Student: The target is an ArsR family transcriptional regulator from Candidatus Aminicenantes bacterium.

Target sequence: MIKLSYEQKIREVSTWLEALANPLRLKLFRLLAEGDFCVCELQRLLEVEQSRLSHQLRLLRLSGLIEAKEEGRWSVYSMAPKWKKHPLVVALKEALPMEALEKEAIERTKRESLRLKRLTPAQV

Starting minibinder: GREREREREREREREIEELREALEEAADLLIKLAKNISSASVAMIIEVLKNEVFEDEEDEDEELREFVIRVFEEAAEEIFEKLKKR

Here is the predicted structure of the unmutated complex.
């Protein structure tokens, strides 16, 4: 039987809660709900030391919440596919709404992205 | 017979205790998360978590389901009490 017991479902919830119980990890995961980013792009958005960001991104990866893919010279982070439309992430986005200034910063970062310009120069 | 019935009762008691422990751990973690979001948002997240746990309604052990619901709601009340003291 492939159904999860109540205990297993609660433990999966606990893994998610533990990964996001840190303010920086919560903010990183919330940003990755808006798009894929490399470390330098996240550093620009959050103004946090790169080593601290890399550490927290590693913890999110180990928890299964995000993935890293290599795109040329960049390691690009994304929300794991399992989570993109998950009810918990929908609730989290409502719990942490983005303000207009944050949305503008995200859009500006995407427009100025050297990574995205190199992948699709005719469509950037 | 009666020996098989007694074994089923012991297994149920073990399941209940394991669930209680798992729920207490989840509640502690939810309290930590709640420090970083609004109190109003905590209620919404708790309701979504409850729905995730009870999604499979083919499990007809009604006593176990009612127990899990009760413990979940007790944890939620404890969380809101701690947030109210702010």
């Amino acid at each position: 039987m492939i159904k999860l017991s109540y205990e297993q479902k609660i433990r999966e919830v606990s893994t998610w809660l533990e990964a996001l119980a840190n303010p920086l990890r919560l903010k990183l995961f919330r940003l990755l709900a808006e798009g894929d980013f490399c470390v330098c792009e996240l550093q620009r958005l959050l103004e946090v030391e790169q080593s601290r960001l890399s550490h927290q991104l590693r913890l999110l990866r180990l928890s299964g919440l995000i993935e890293a893919k290599e795109e040329g010279r960049w390691s690009v982070y994304s929300m794991a596919p399992k989570w993109k439309k998950h009810p918990l992430v929908v609730a989290l986005k409502e719990a942490l709404p983005m303000e207009a200034l944050e949305k503008e910063a995200i859009e500006r970062t995407k427009r100025e992205s050297l990574r995205l310009k190199r992948l699709t120069p005719a469509q950037v | 017979g009666r020996e098989r019935e007694r074994e089923r009762e012991r297994e149920r008691e073990r399941e209940i205790e394991e669930l209680r422990e798992a729920l207490e751990e989840a509640a502690d973690l939810l309290i930590k998360l709640a420090k970083n979001i609004s109190s109003a948002s905590v209620a919404m997240i708790i309701e979504v978590l409850k729905n995730e746990v009870f999604e499979d309604e083919e499990d007809e052990d009604e006593e176990l389901r009612e127990f899990v619901i009760r413990v979940f709601e007790e944890a939620a009340e404890e969380i809101f009490e701690k947030l109210k003291k702010r």

Tutor: Every structure and outcome we discuss is a computed prediction, and none comes from a laboratory measurement.

Student: What happens to the binder with phenylalanine in place of Leu29 and valine in place of Asn36?

Tutor: The modelled interaction gets weaker. Both sit in the first helix. The ring at 29 keeps leucine's contacts with target Leu17 and Glu18 but loses Ser14. Valine adds target Leu26, while binder Leu33 loses both that residue and Leu20, so the new side chains may unsettle their neighbour. The starting design remains our reference.

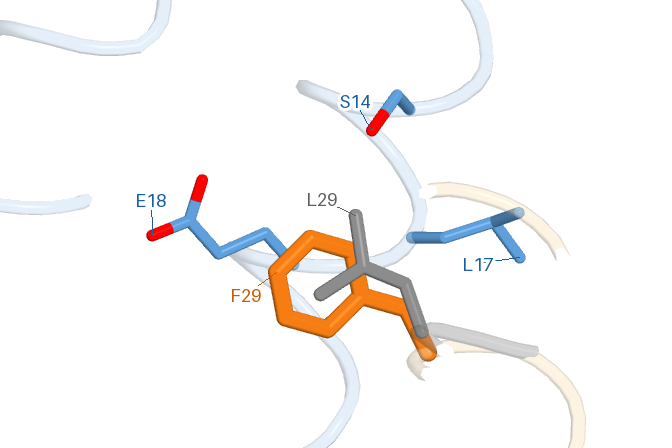
Phenylalanine in place of Leu29 near target Ser14, Leu17 and Glu18, with the old side chain gray, the new one orange and the target's residues blue. Throughout, dashed lines are the polar contacts of just the one model drawn; the text follows the consensus of the predictions, so the two can differ.

Student: And serine in place of Glu57?

Tutor: This strengthens the modelled interaction and becomes the reference. The loop glutamate had no lasting contact, whereas serine hydrogen-bonds to the backbone of target Leu4 and rests against Tyr6. Binder Glu52 also gains a salt bridge with target Lys9. A small polar side chain probably lets the loop settle closer.

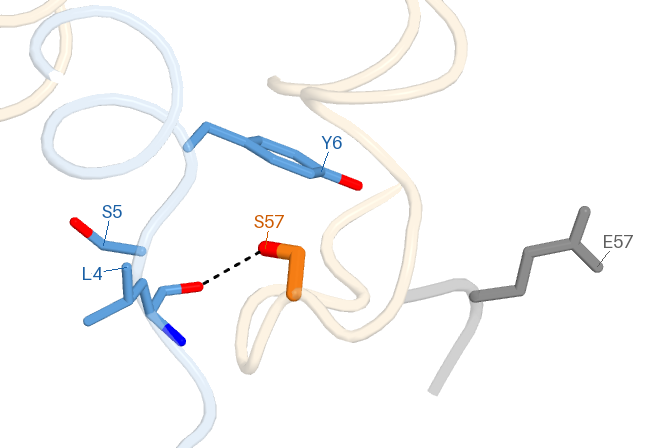
Serine in place of Glu57, with the old binder overlaid on the new pose, beside target Leu4, Ser5 and Tyr6.

Student: How about phenylalanine in place of Leu33, methionine in place of Asn36 and lysine in place of Asp59?

Tutor: The modelled interaction is about the same, so the reference stays. The ring at 33 adds target Trp16, Leu17 and Leu92. Methionine trades a hydrogen bond to target Ala21's backbone for broader packing. In the loop, though, lysine gives up aspartate's contacts with target Ser5 and Tyr6. Gains and losses may cancel.

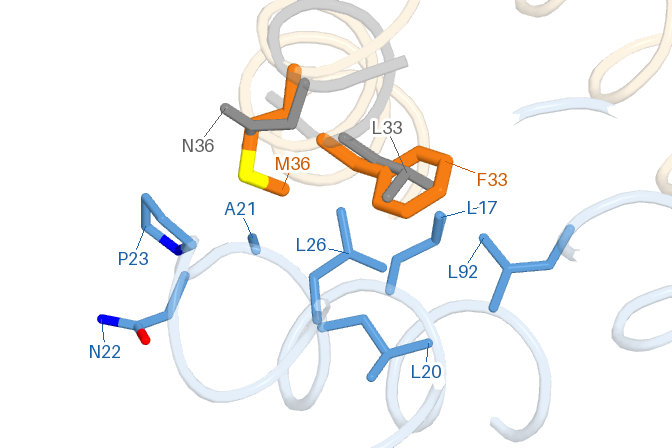
Phenylalanine in place of Leu33 and methionine in place of Asn36, among target residues including Leu17, Leu20, Pro23 and Leu26.

Student: What does asparagine in place of Asp56 do?

Tutor: It leaves the modelled interaction essentially unchanged and isn't kept. Either side chain only grazes the target around Lys3 and Leu4, so this loop charge seems to matter little.

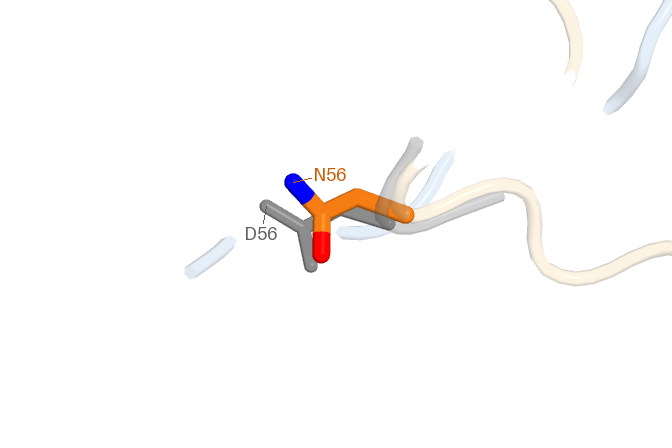
Asparagine in place of Asp56, with no target residue near enough to be drawn.

Student: And leucine in place of Asp61?

Tutor: The modelled interaction becomes much weaker, and we drop it. Aspartate only brushed target Tyr6, and leucine reaches Ile2. But binder Ser57 leaves Tyr6, Glu58 loses its backbone hydrogen bond with target Leu4, and Glu52 loses its salt bridge. Perhaps the aspartate supports the loop's shape.

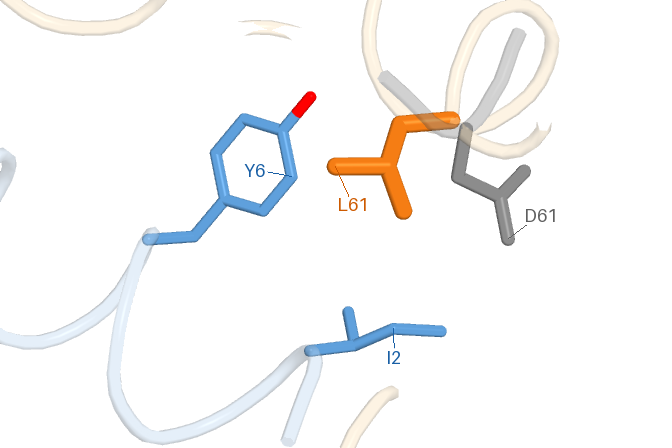
Leucine in place of Asp61, with target Ile2 and Tyr6.

Student: Next, arginine in place of Glu15 and leucine in place of Met44?

Tutor: Together they give a stronger modelled interaction and a new reference. Glu15, in the first helix, had no stable partner, while arginine forms a salt bridge with target Glu7. In the second helix, leucine keeps methionine's contact with target Ala91 but loses Glu94, and binder Leu49 gains target Leu88. Either the charge pairing or the repacking could be responsible.

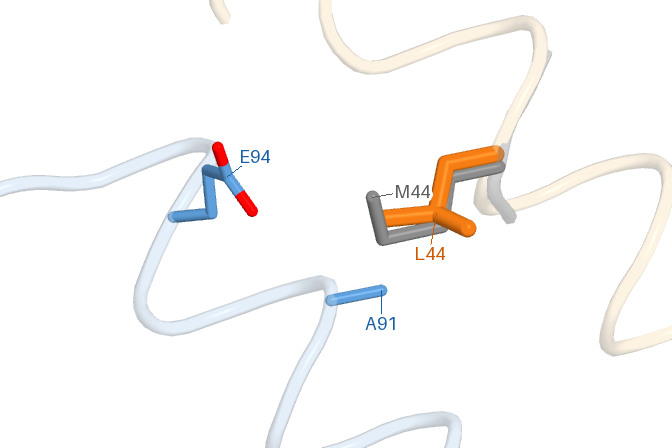
Leucine in place of Met44, with target Ala91 and Glu94.

Student: What about tyrosine in place of Glu52?

Tutor: There is no real change in the modelled interaction, so glutamate stays. Tyrosine gives up the salt bridge with target Lys9 and the hydrogen bond to His86, but lies along Lys9, Val13 and Trp16 and hydrogen-bonds to Glu12. It looks like an even exchange for this second-helix position.

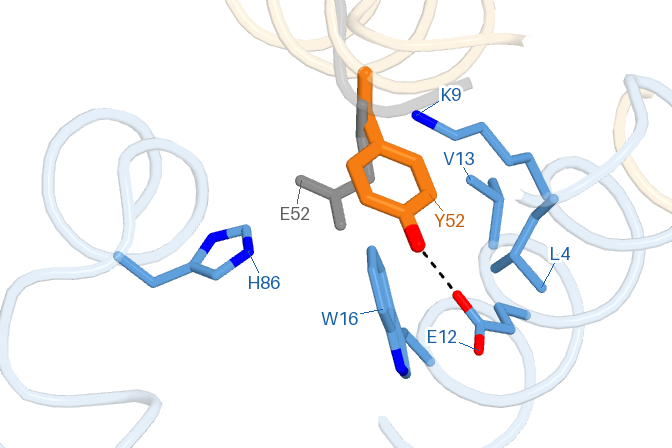
Tyrosine in place of Glu52, near target Lys9, Glu12, Val13, Trp16 and His86.

Student: Suppose we have glycine in place of Ala22, valine in place of Ala26 and arginine in place of Glu55?

Tutor: The modelled interaction gets stronger, and all three enter the reference. Ala26 hardly reached the target, whereas valine nestles against its Val13, Ser14 and Leu17, plausibly filling a largely hydrophobic gap. Glycine, in the same helix, loosens contact with target Ile10. The loop residue 55 gains a backbone hydrogen bond to target Lys9, despite their like charges. Valine is an appealing explanation, but this round doesn't isolate it.

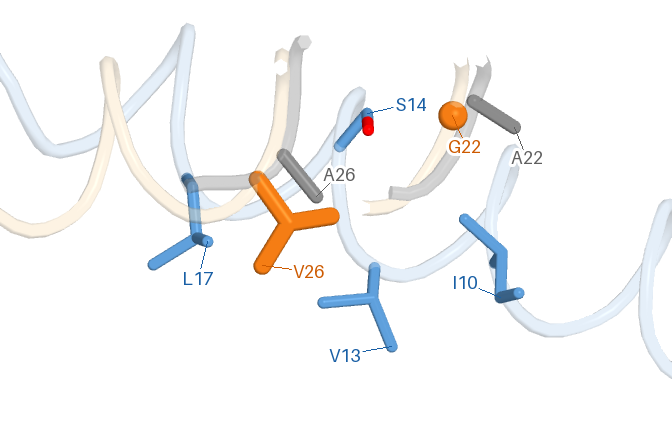
Valine in place of Ala26 and glycine in place of Ala22, facing target Ile10, Val13, Ser14 and Leu17.

Student: Then asparagine in place of Val26, tyrosine in place of Leu29 and isoleucine in place of Leu33?

Tutor: A far weaker modelled interaction results, and none is kept. Asparagine loses valine's packing and only skims target Ile10. Tyrosine retains target Ser14 but not Leu17 or Glu18, and isoleucine exchanges Leu20 and Leu26 for Leu17. The first helix seems to lose its close hydrophobic fit.

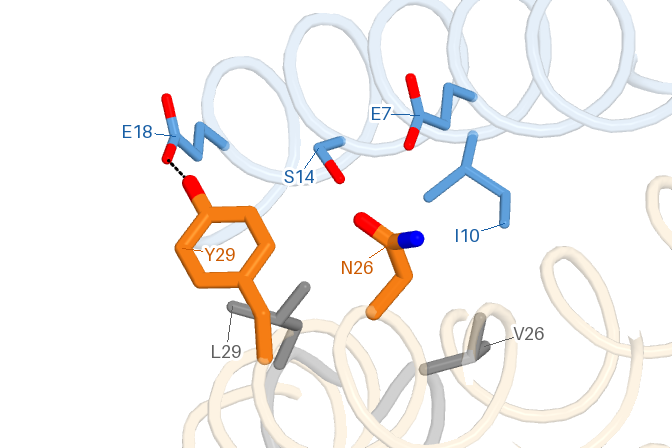
Asparagine in place of Val26 and tyrosine in place of Leu29, with the old binder overlaid on the new pose, near target Glu7, Ile10, Ser14 and Glu18.

Student: How do lysine in place of Leu19 and aspartate in place of Ser57 fare?

Tutor: They weaken the modelled interaction, so the reference holds. Lysine still touches target Tyr6 and forms a salt bridge with Glu7, but binder Arg15 loses its own bridge there. Aspartate gives up serine's hydrogen bond to target Leu4 and its contact with Tyr6. Like the original glutamate, it suggests that an acid suits position 57 poorly, though lysine may share the blame.

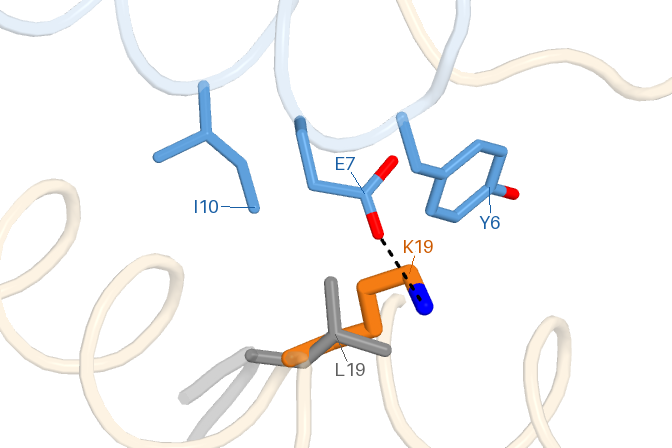
Lysine in place of Leu19, with target Tyr6, Glu7 and Ile10.

Student: What about just asparagine in place of Val26 and tyrosine in place of Leu29?

Tutor: Again the modelled interaction is much weaker, and the pair is discarded. The prediction gives no reliable bound arrangement, so I can't describe new contacts. It does show that a large drop can occur with Leu33 left intact.

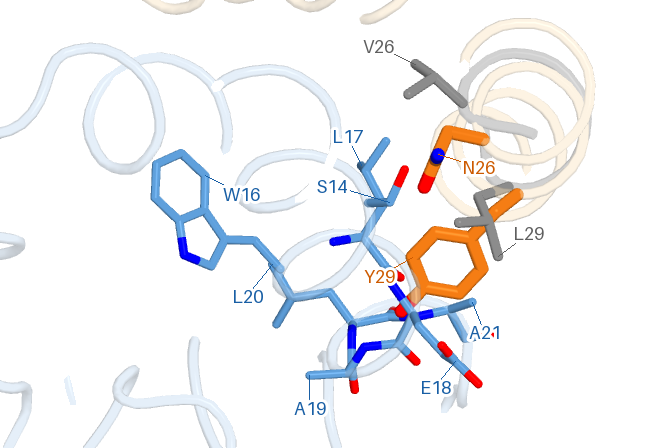
Asparagine in place of Val26 and tyrosine in place of Leu29, with the variant overlaid on the earlier design's pose, near target Ser14, Leu17 and Glu18.

Student: And phenylalanine in place of Leu19 with asparagine in place of Val26?

Tutor: The modelled interaction weakens sharply, and the reference stands. The ring keeps target Tyr6 and trades Glu7 for Ile10. Asparagine hydrogen-bonds to target Ser14 and the Ile10 backbone but loses Val13, while binder Leu29 loses Ser14. Every variant with Asn26 falls steeply, suggesting that hydrogen bonds don't repay the cost of burying a polar group here, although that substitution never appears alone.

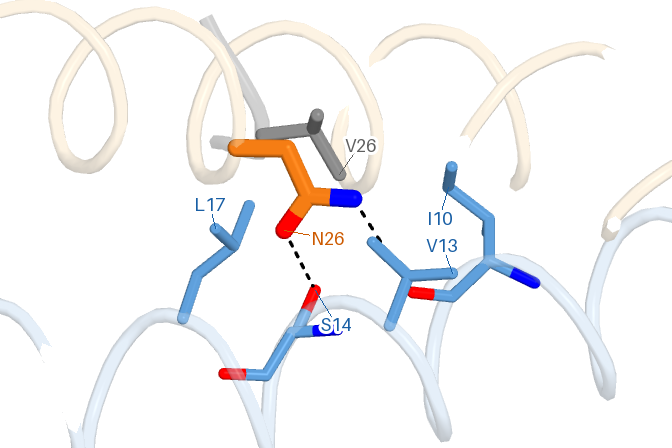
Asparagine in place of Val26, with target Ile10, Val13, Ser14 and Leu17.

Student: What follows from glutamine in place of Arg20, histidine in place of Asn36 and leucine in place of Phe54?

Tutor: The modelled interaction holds roughly steady, and they aren't adopted. Position 20 makes no consistent contact either way, histidine meets target Pro23 as asparagine did, and leucine takes over the ring's contact with target Tyr6. These positions appear tolerant, despite some shifts elsewhere.

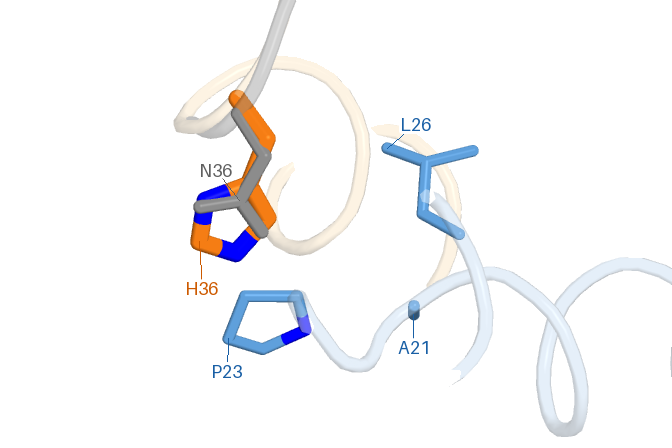
Histidine in place of Asn36, with target Ala21, Pro23 and Leu26.

Student: And valine in place of Arg65?

Tutor: It makes little difference to the modelled interaction, so arginine remains. Both touch target Tyr6 from the third helix, which suggests that the contact doesn't need a charge.

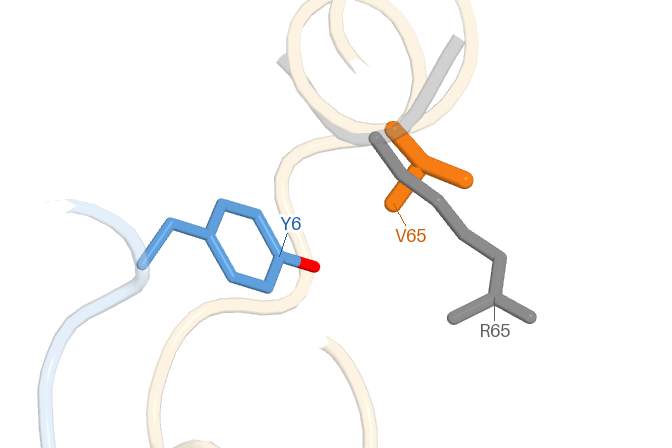
Valine in place of Arg65, beside target Tyr6.

Student: How about phenylalanine in place of Leu29, alanine in place of Leu33 and isoleucine in place of Glu52?

Tutor: The modelled interaction ends up far weaker, and we keep none. Phenylalanine exchanges target Ser14, Leu17 and Glu18 for Ala21. Alanine, presumably too short, loses Leu20 and Leu26. Isoleucine can't reproduce glutamate's side-chain bonds to target Lys9 and His86, and makes only glancing contact. Any of these losses could contribute.

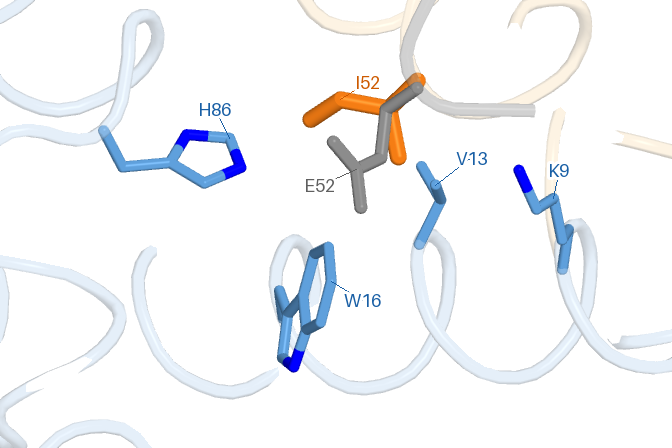
Isoleucine in place of Glu52, with target Lys9, Val13, Trp16 and His86.

Student: And lysine in place of Leu23, tyrosine in place of Leu44 and glutamate in place of Asp56?

Tutor: These make the modelled interaction much weaker and are dropped too. Lysine loses leucine's contact with target Ile10, and binder Leu33 loses target Leu20. Tyrosine still meets target Ala91, and position 56 stays peripheral. Putting a charge at hydrophobic position 23 is a likely cause, though tyrosine's bulk may also count.

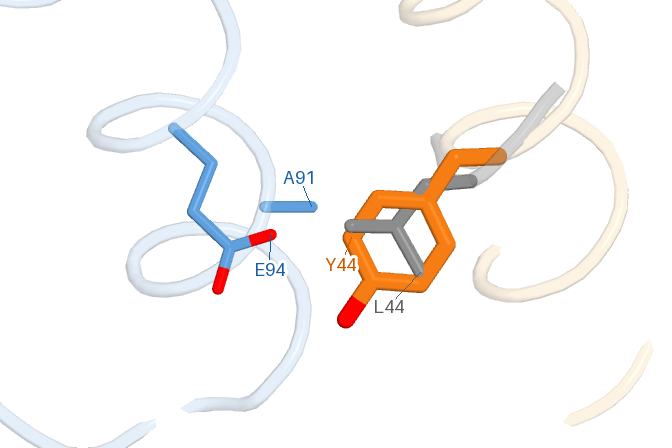
Tyrosine in place of Leu44, with target Ala91 and Glu94.

Student: Which design comes out best overall?

Tutor: The reference from round eight, carrying Arg15, Gly22, Val26, Leu44, Arg55 and Ser57. Its modelled interaction is much stronger than the starting design's, and its interface is confidently predicted.

Final sequence: GRERERERERERERRIEELREGLEEVADLLIKLAKNISSASVALIIEVLKNEVFRDSEDEDEELREFVIRVFEEAAEEIFEKLKKR

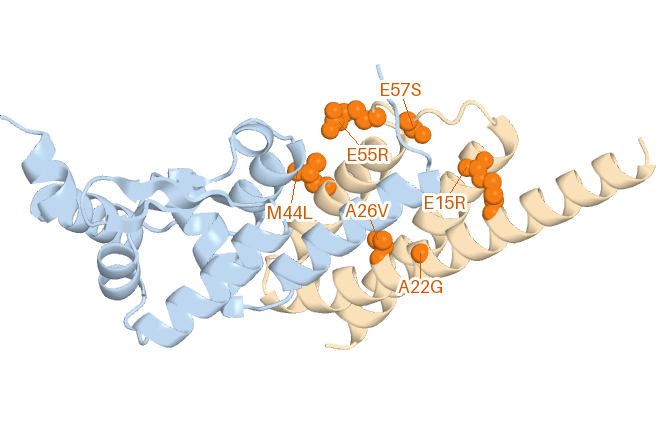
The whole final complex, with the target pale blue, the binder pale orange and the side chains that differ from the start as orange spheres.

Student: So what does this target want from a binder?

Tutor: The predictions favor an aliphatic stripe on the binder's first helix: Leu19, Leu23, Val26, Leu29, Leu30 and Leu33, running along the target from Tyr6 and Ile10 through Leu17 to Leu20 and Leu26. In the second helix, binder Leu44, Val48 and Leu49 cover the target's Pro87, Leu88 and Ala91.

Around that core, they favor a positive side chain at binder position 15 facing target Glu7, glutamate or tyrosine at 52 beside target Lys9, and a small hydrogen-bonding residue at 57 that reaches the backbone of target Leu4. That last preference rests on a single substitution, while most others are inferred from combinations. Binder positions 20, 36, 54, 56 and 65 look more forgiving.

The predictions argue against polar or charged residues at binder positions 23 and 26, rings at 29, alanine at 33, acids at 57 and leucine in place of Asp61.